# Design review: a minibinder against a cyanobacterial PilT protein domain protein

The target was a PilT protein domain protein from Cyanobacteriota.

Target sequence: MKVLIDTNIILDLALIRKPFYQEADEIFTFIEQGKITAFISATTFTDIYYILRKQKGKYWTFEFLQRLSALCKINPITEEVIIKAINNSYKDFEDDIQYYSAIINNLNVIVTRNIKDFPKDNITILQPEELIFILTEQ

Starting binder sequence: MSYLYKLSNSELKELKLKVVAELIQLQQEYRAESDDKRIAELKAQRAEAASIIDAIRRILKERQ

Predicted complex (target, then binder):
């Protein structure tokens, strides 16, 4: 199962944002175990760098990004992704870029706490507890 | 969808899991399909499954 990890789930993990941290940690445990193939939008790296650097400092942030890039595959942000996001605006342009990067790279699932932020057409949108539940019942 | 309101929270969560698994399978079939008539059928099945999942999410939130 190929899963795009929404930016906010990565921040929940990195910043230990309660009550969401535990579910983020469980998802990343499944990634480490190879139970899912995780993908992250290339733009997510710039977004989380800006936020994490401010709160954790530059050195810690680069160590985190290095570990993240070793565990997860990176979805490229191509011209096609950008054009589709521009032409099919939903609620938030950054989320639309994540969405179309998942569609174009044939991912199965987007996991997010904010399911209403993404169109439900053409890909399955799951909350963290729903993804964990599916993976635990297998 | 009135039947969903008759189910317990435990029954709703189990049904949601089943329908989510079905939706993932339908998505895989949709990506592999090239026949226009079958594509239209799969889109309708996916929309129905998604609607059930959304309804369950709403009911569970209302019961909190």
């Amino acid at each position: 199962m190929k899963v795009l990890i929404d930016t906010n789930i990565i921040l929940d993990l990195a910043l230990i944002r309660k009550p969401f941290y535990q579910e983020a940690d469980e998802i990343f445990t499944f990634i480490e175990q190879g139970k899912i193939t995780a993908f992250i939008s290339a733009t997510t790296f710039t977004d989380i760098y800006y936020i994490l650097r401010k709160q954790k400092g530059k050195y810690w942030t680069f160590e985190f990004l290095q570990r993240l890039s070793a565990l997860c595959k990176i979805n490229p942000i191509t011209e096609e992704v950008i054009i589709k996001a521009i032409n099919n605006s939903y609620k938030d342009f950054e989320d639309d870029i994540q969405y179309y990067s998942a569609i174009i790279n044939n991912l199965n699932v987007i996991v997010t706490r904010n399911i209403k932020d993404f169109p439900k057409d053409n890909i399955t949108i799951l909350q963290p507890e729903e993804l964990i539940f599916i993976l635990t019942e297998q | 969808m009135s039947y969903l309101y008759k189910l317990s929270n435990s029954e709703l969560k189990e049904l949601k899991l089943k329908v989510v698994a079905e939706l993932i399978q339908l998505q895989q079939e949709y990506r592999a399909e090239s026949d226009d008539k079958r594509i239209a059928e799969l889109k309708a099945q996916r929309a129905e499954a998604a609607s059930i999942i959304d309804a369950i999410r709403r009911i569970l939130k209302e019961r909190q």

Every structure and every effect on binding described here came from a computational model, and none was measured.

## 1. Arg57→Met

Arg57→Met, in the binder's third helix, underperformed the starting design in silico. The arginine had rested against target Ile115, hydrogen-bonded to the backbone of Ile125 and formed a salt bridge with Glu130. Methionine keeps a long, flexible chain but has neither the charge nor the hydrogen-bond donors, which may be why the model could no longer place the binder reliably. The start remained the working design.

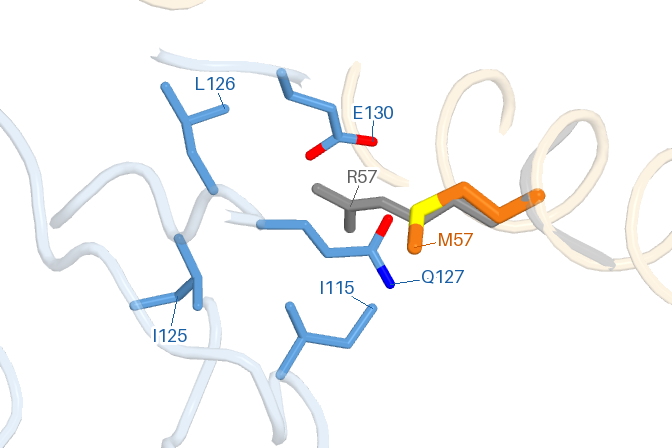
Arg57→Met is laid onto the earlier pose, with the old side chain gray, the new one orange, and target residues including Ile115, Ile125 and Glu130 blue. These views use one predicted model apiece and draw its polar contacts as dashes; the text follows the consensus of the predictions, so the two can differ.

## 2. Gln27→Leu + Arg57→Phe

With Gln27→Leu + Arg57→Phe, the model judged the binder less likely to bind than the working design. Gln27, in the second helix, had hydrogen-bonded to the backbones of target Asn108 and Thr124 and to the Thr124 side chain, while lying against Ile123. Neither new side chain can supply the hydrogen bonds of the one it replaced. No dependable complex emerged, and the loss could not be divided between the two replacements.

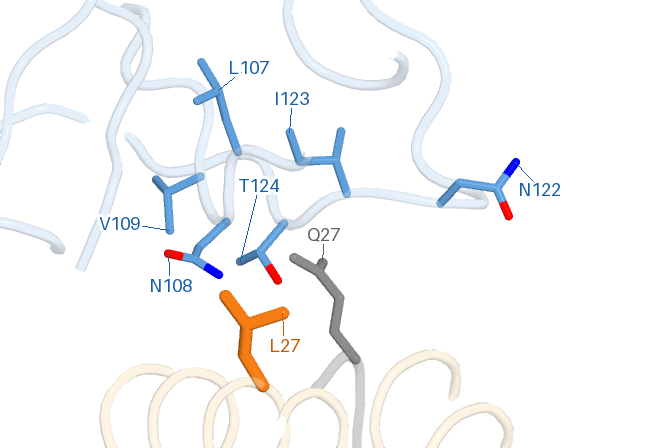
Gln27→Leu is shown with target Asn108, Ile123, Thr124 and their neighbors.

## 3. Lys16→Glu + Asp54→Arg

The double charge reversal Lys16→Glu + Asp54→Arg also underperformed in silico. Lys16 in the second helix had paired with target Glu130, and Asp54 in the third with target Lys120. In the original arrangement, both salt bridges would become like-charge pairs. Repulsion is a plausible cause, although the variant's placement was too uncertain to inspect and neither reversal was tried alone.

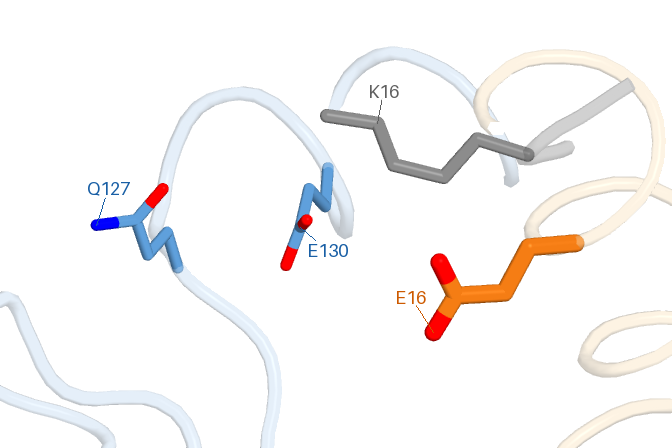
Lys16→Glu is shown beside target Gln127 and Glu130.

## 4. Leu17→Val

Leu17→Val made binding more likely, by the model, and this variant became the working design. From the second helix, leucine had touched target Phe133, Ile134 and Glu137. Valine kept the two hydrophobic partners and no longer reached the glutamate. Elsewhere, binder Lys13 settled against target Phe133, and binder Arg46 gained a hydrogen bond to target Asn122. The shorter side chain may have let the binder sit more comfortably against this target helix.

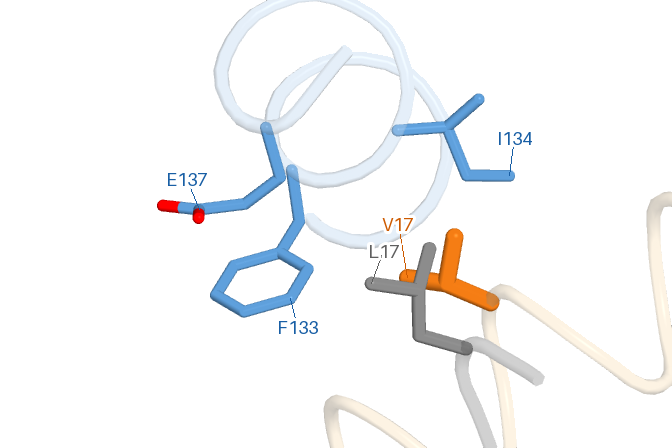
Leu17→Val is shown with target Phe133, Ile134 and Glu137.

## 5. Arg57→Tyr

Arg57→Tyr underperformed the new working design by a wide margin in silico. Where arginine had engaged target Ile115, Ile125 and Glu130, the tyrosine variant gave no trustworthy bound arrangement. Tyrosine can donate a hydrogen bond, but its rigid, neutral ring probably could not stand in for a charged group that served a backbone and a carboxylate at once.

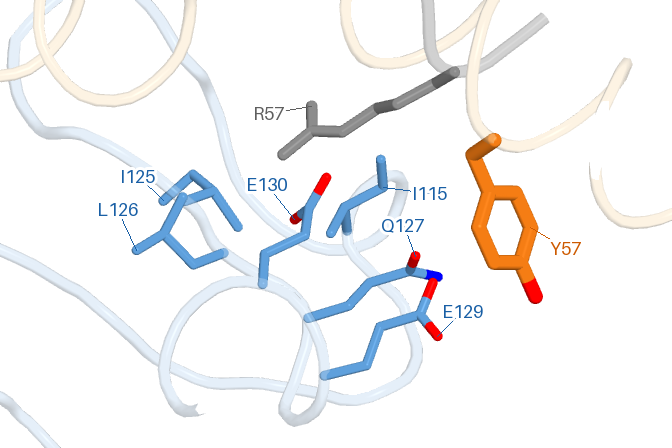
Arg57→Tyr appears among target residues including Ile115, Ile125 and Glu130.

## 6. Arg31→Phe

The model rated Arg31→Phe far less likely to bind. Arg31, in the second helix, had hydrogen-bonded to the backbones of target Leu107 and Asn122, whereas phenylalanine only grazed Asn122. The recently gained contacts of binder Lys13 and Arg46 disappeared, and binder Arg57 came close to the like charge of target Lys120. Binder Gln27 picked up backbone hydrogen bonds to target Leu107 and Asn108, evidently without compensating. Arg31 probably helped position the binder by bridging two target loops.

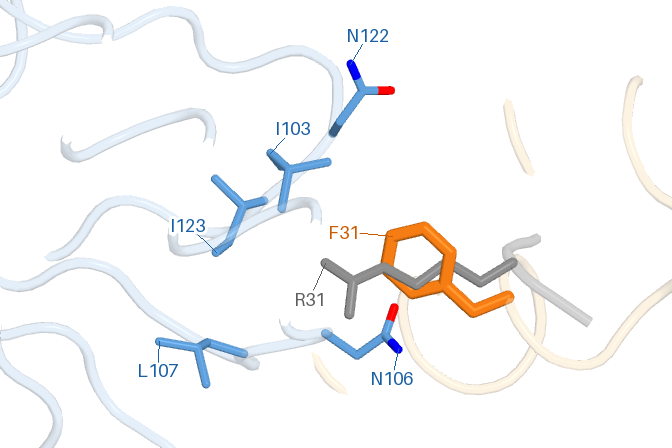
Arg31→Phe is shown near target Ile103, Leu107 and Asn122.

## 7. Val20→Ile

Val20→Ile left the predicted likelihood of binding about the same and was not carried forward. Valine, in the second helix, lay against target Leu126 and Ile134. Isoleucine kept both and also touched Glu130, while binder Arg46 lost its hydrogen bond to target Asn122. This hydrophobic patch seemed to tolerate one more carbon without rewarding it.

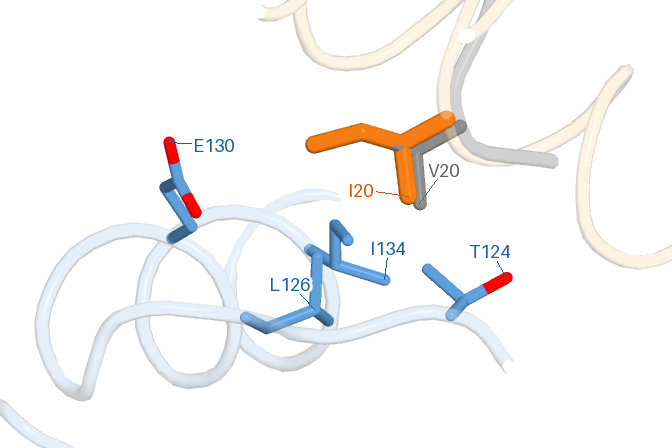
Val20→Ile is shown with target Thr124, Leu126, Glu130 and Ile134.

## 8. Arg46→Ile

Arg46→Ile outperformed the working design in silico and was kept alongside Val17. This third-helix arginine had hydrogen-bonded to target Asn122 and the backbone of Asp121, while isoleucine made only glancing contact with Asp121. Binder Gln27, however, gained hydrogen bonds to the backbones of target Lys120 and Asp121. Removing the long arginine may have let that loop settle around Gln27, so a locally poorer contact could have improved the interface as a whole.

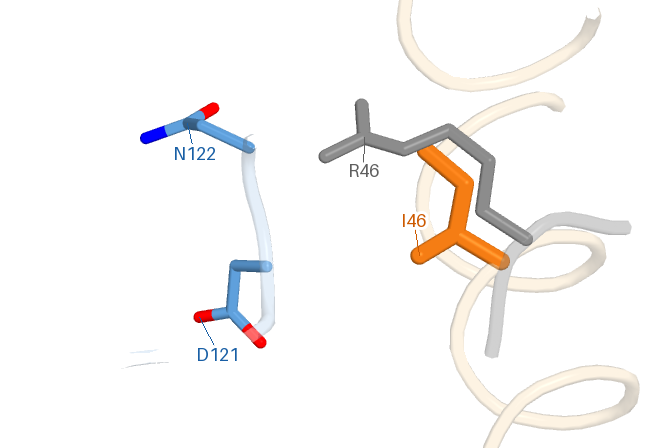
Arg46→Ile is shown beside target Asp121 and Asn122.

## 9. Arg57→Lys

Arg57→Lys was far less likely to bind than the updated working design, by the model. The contacts with target Ile115, Ile125 and Glu130 gave way to a complex that could not be predicted with confidence. Since lysine is also positive, charge alone appeared insufficient. Arginine's longer reach and flat guanidinium group, which donates hydrogen bonds in several directions, probably mattered too.

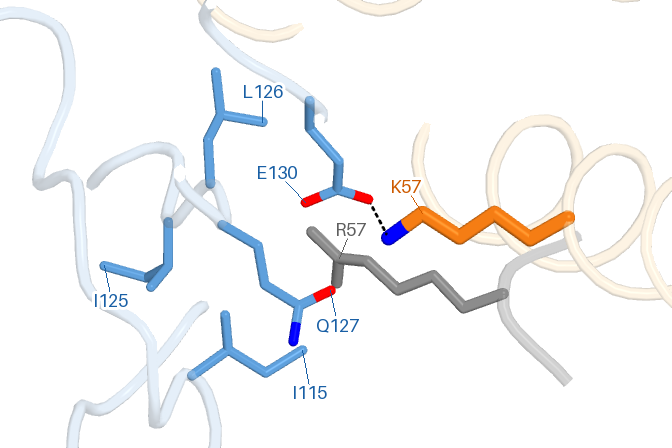
Arg57→Lys is shown with target Ile115, Ile125, Glu130 and nearby residues.

## 10. Gln27→Arg + Arg57→Glu

Gln27→Arg + Arg57→Glu heavily underperformed in silico. By now Gln27 hydrogen-bonded to the backbones of target Lys120, Asp121, Ile123 and Thr124, as well as the Thr124 side chain. Its amide can both donate and accept, whereas the bulkier arginine only donates. Glutamate at binder position 57 would also face the like charge of target Glu130. Either replacement could have done the damage, and the model offered no reliable structure to distinguish them.

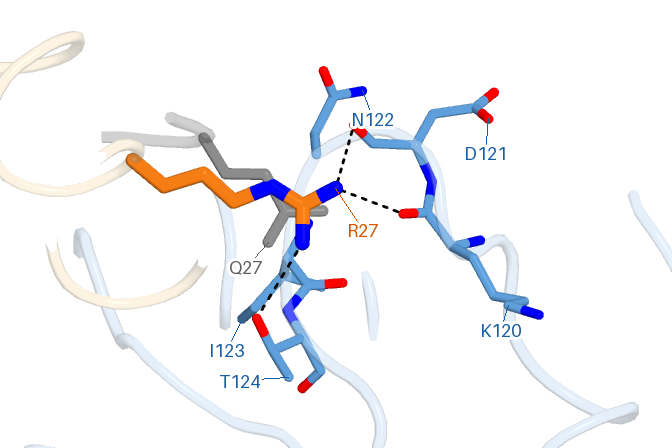
Gln27→Arg is shown against the target stretch from Lys120 to Thr124.

## 11. Asn9→Thr

Asn9→Thr performed on a par with the working design in silico and was not adopted. Neither residue at this second-helix position made a persistent contact with the target, which fits the neutral result.

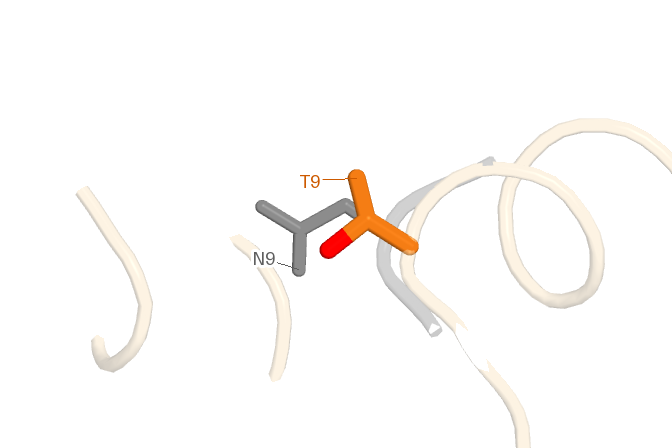
Asn9→Thr is shown with no target residue near enough to be drawn.

## 12. Ala21→Tyr + Ala50→Asn

Ala21→Tyr + Ala50→Asn made the binder far more likely to bind, by the model, and both replacements entered the working design. Neither alanine had consistently touched the target. Tyr21, in the second helix, lay against target Met1 and Ile134 and hydrogen-bonded to Gln138. Asn50, in the third, contacted target Lys120 and hydrogen-bonded to its backbone, while binder Ile46 now rested against target Asp121.

Each new side chain seemed suited to its surroundings, with a ring on a hydrophobic surface and an amide beside loop backbone. Because they arrived together, their shares of the gain could not be separated.

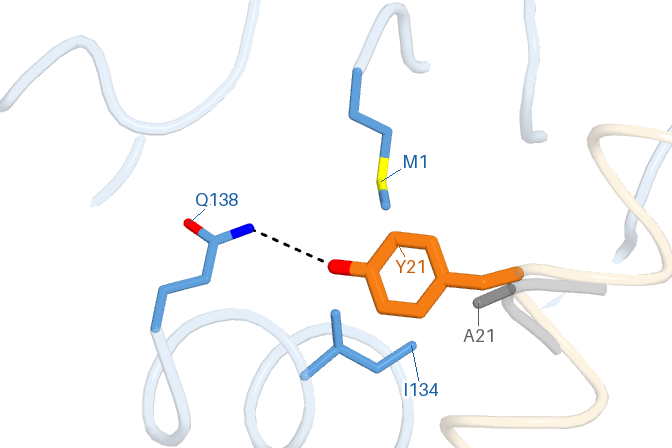
Ala21→Tyr is shown with target Met1, Ile134 and Gln138.

## 13. Asn50→Gln

Asn50→Gln underperformed this new working design in silico. Glutamine still touched target Lys120 but lost the hydrogen bond to its backbone. The two residues carry the same amide, so the extra methylene probably moved that group out of position.

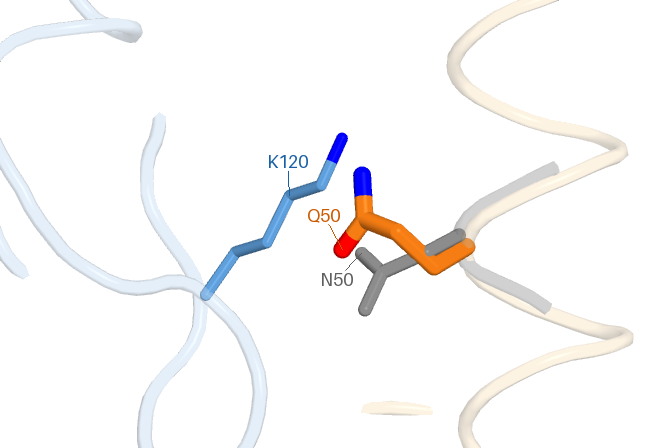
Asn50→Gln is shown next to target Lys120.

## 14. Arg57→Tyr

Arg57→Tyr, now in a binder carrying Tyr21, Ile46 and Asn50, was again far less likely to bind according to the model. This time a complex could be examined. Tyrosine merely brushed target Gln127 and Glu129, reproducing none of arginine's contacts with Ile115, Ile125 or Glu130. The additions elsewhere had not made Arg57 dispensable.

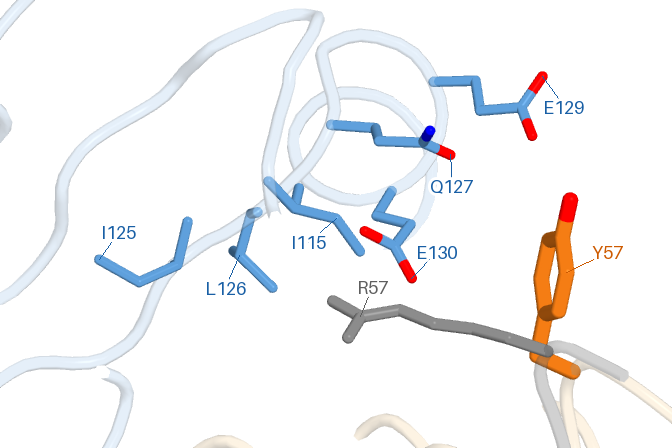
Arg57→Tyr is shown with target residues including Ile115, Ile125, Gln127, Glu129 and Glu130.

## 15. Tyr30→Leu + Arg57→Glu

In silico, Tyr30→Leu + Arg57→Glu greatly underperformed the working design. Tyr30, in the second helix, had leaned on target Asn122, while leucine only skimmed Asp121 and Asn122. Glu57 lost all of arginine's contacts and put a negative charge near target Glu130. Binder Tyr21 gained packing against target Gln138, and binder Ile46 lost its packing against Asp121. The other results at position 57 suggest that glutamate could account for the drop, leaving the effect of Leu30 unknown.

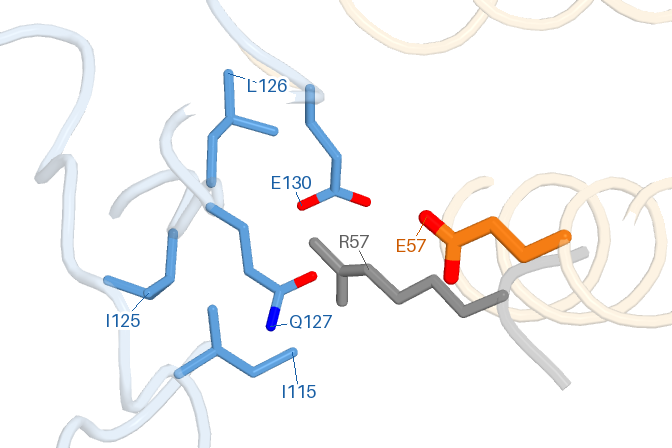
Arg57→Glu is shown near target Ile115, Ile125 and Glu130.

## 16. Val20→Tyr + Ile24→Trp

The model found Val20→Tyr + Ile24→Trp much less likely to bind. Tyr20 kept target Leu126, reached Thr124 and hydrogen-bonded to Glu130, but gave up Ile134. One helical turn along, Ile24 had fitted against target Asn108, Val109 and Thr124, of which tryptophan retained only Asn108. Binder Tyr21, Leu23 and Arg31 also lost their packing against target Ile134, Thr124 and Ile103, respectively. Such widespread losses suggest that one or both large rings propped the second helix away from the target's strands.

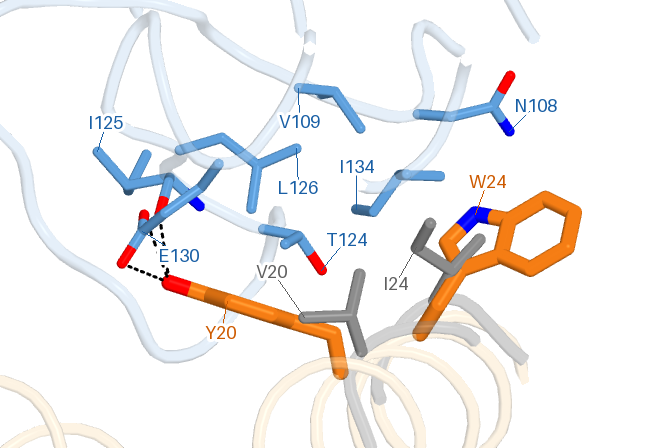
Val20→Tyr + Ile24→Trp is shown with target residues including Asn108, Val109, Thr124, Leu126, Glu130 and Ile134.

## 17. Ile24→Met + Arg31→Glu

Ile24→Met + Arg31→Glu underperformed by a large margin in silico. Methionine held on to target Val109 and Thr124 but lost Asn108. Glutamate made no lasting contact, where Arg31 had touched target Ile103 and Asn122 and bonded to the backbones of Leu107 and Asn122. Binder Val20 also parted from target Ile134, and binder Tyr30 from Asn122. A carboxylate cannot donate hydrogen bonds to backbone carbonyls, so the result was consistent with Arg31→Phe, though Met24 may have contributed.

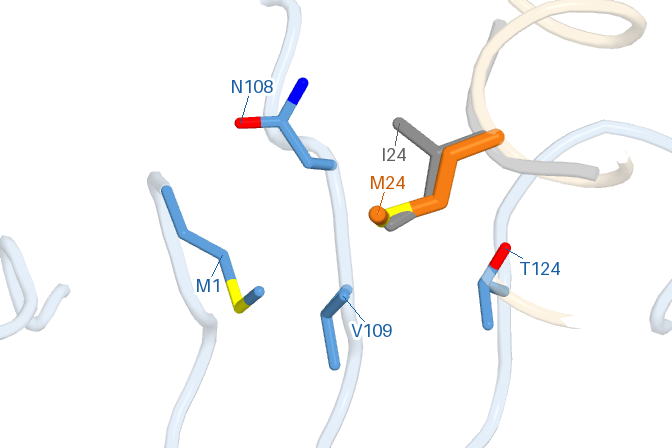
Ile24→Met is shown with target Met1, Asn108, Val109 and Thr124.

## 18. Asn50→Tyr

Asn50→Tyr was less likely to bind, by the model, and asparagine stayed. Tyrosine preserved both kinds of contact with target Lys120 and added hydrogen bonds to the backbones of Ile123 and Ile125, while binder Ile46 lost its packing against target Asp121. These contacts do not readily explain the decline. Both glutamine and tyrosine are larger than asparagine, so the site may prefer a compact side chain.

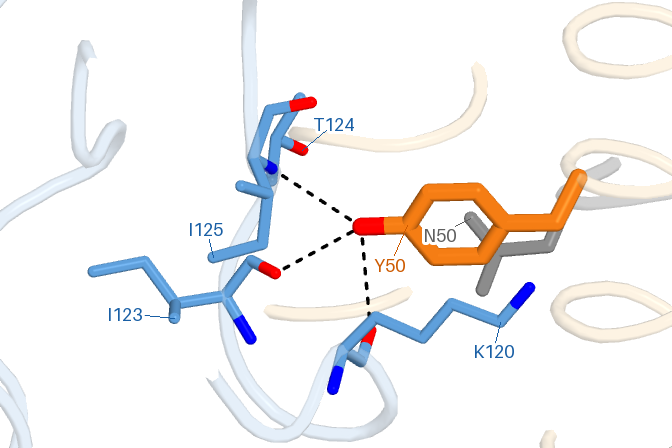
Asn50→Tyr is shown with target Lys120, Ile123, Thr124 and Ile125.

## The final design and what the predictions favored

The best design was variant 12, which carried Leu17→Val + Ala21→Tyr + Arg46→Ile + Ala50→Asn. It far outperformed the start in silico, and its interface was predicted with confidence.

Final binder sequence: MSYLYKLSNSELKELKVKVVYELIQLQQEYRAESDDKRIAELKAQIAEANSIIDAIRRILKERQ

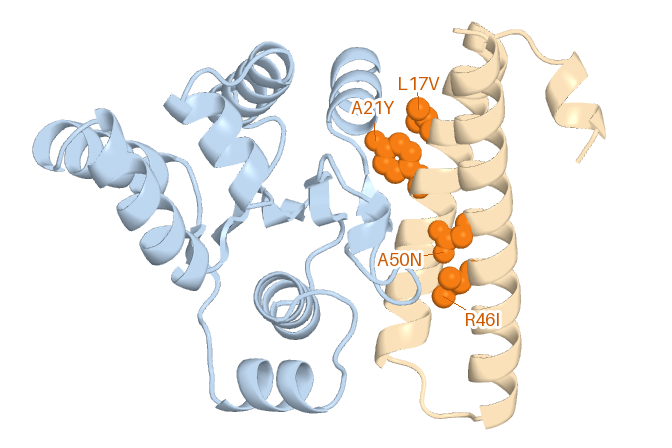
The final complex is shown with the target pale blue, the binder pale orange and the side chains that differ from the start as orange spheres.

The predictions favored a binder whose polar side chains satisfied the target's backbone, especially from Lys120 to Ile125. Binder Arg57 was the clearest requirement, joining target Ile115, Ile125 and Glu130 in a way that even lysine did not replace. Binder Arg31, bridging target Leu107 and Asn122, was also strongly preferred, and position 50 did best with the short amide of asparagine. Gln27 made extensive backbone hydrogen bonds, though it was only ever replaced together with Arg57. Nearby, position 46 fared better with isoleucine than arginine.

Along the binder's second helix, the model favored compact, branched hydrophobic residues: valine at 17 against target Phe133 and Ile134, valine or isoleucine at 20 against Leu126 and Ile134, and isoleucine at 24 against Val109 and Thr124. Position 21 had room for tyrosine, reaching target Met1, Ile134 and Gln138. Binder Lys16 and Asp54 complemented the charges of target Glu130 and Lys120. The evidence for positions 16, 21, 24 and 54 came only from paired replacements.

The predictions argued against replacing Arg31 or Arg57, reversing the salt-bridging charges, putting large aromatics at 20 and 24 together, or enlarging Asn50. They favored side chains of fitting size and hydrogen-bond geometry over those that simply added contacts.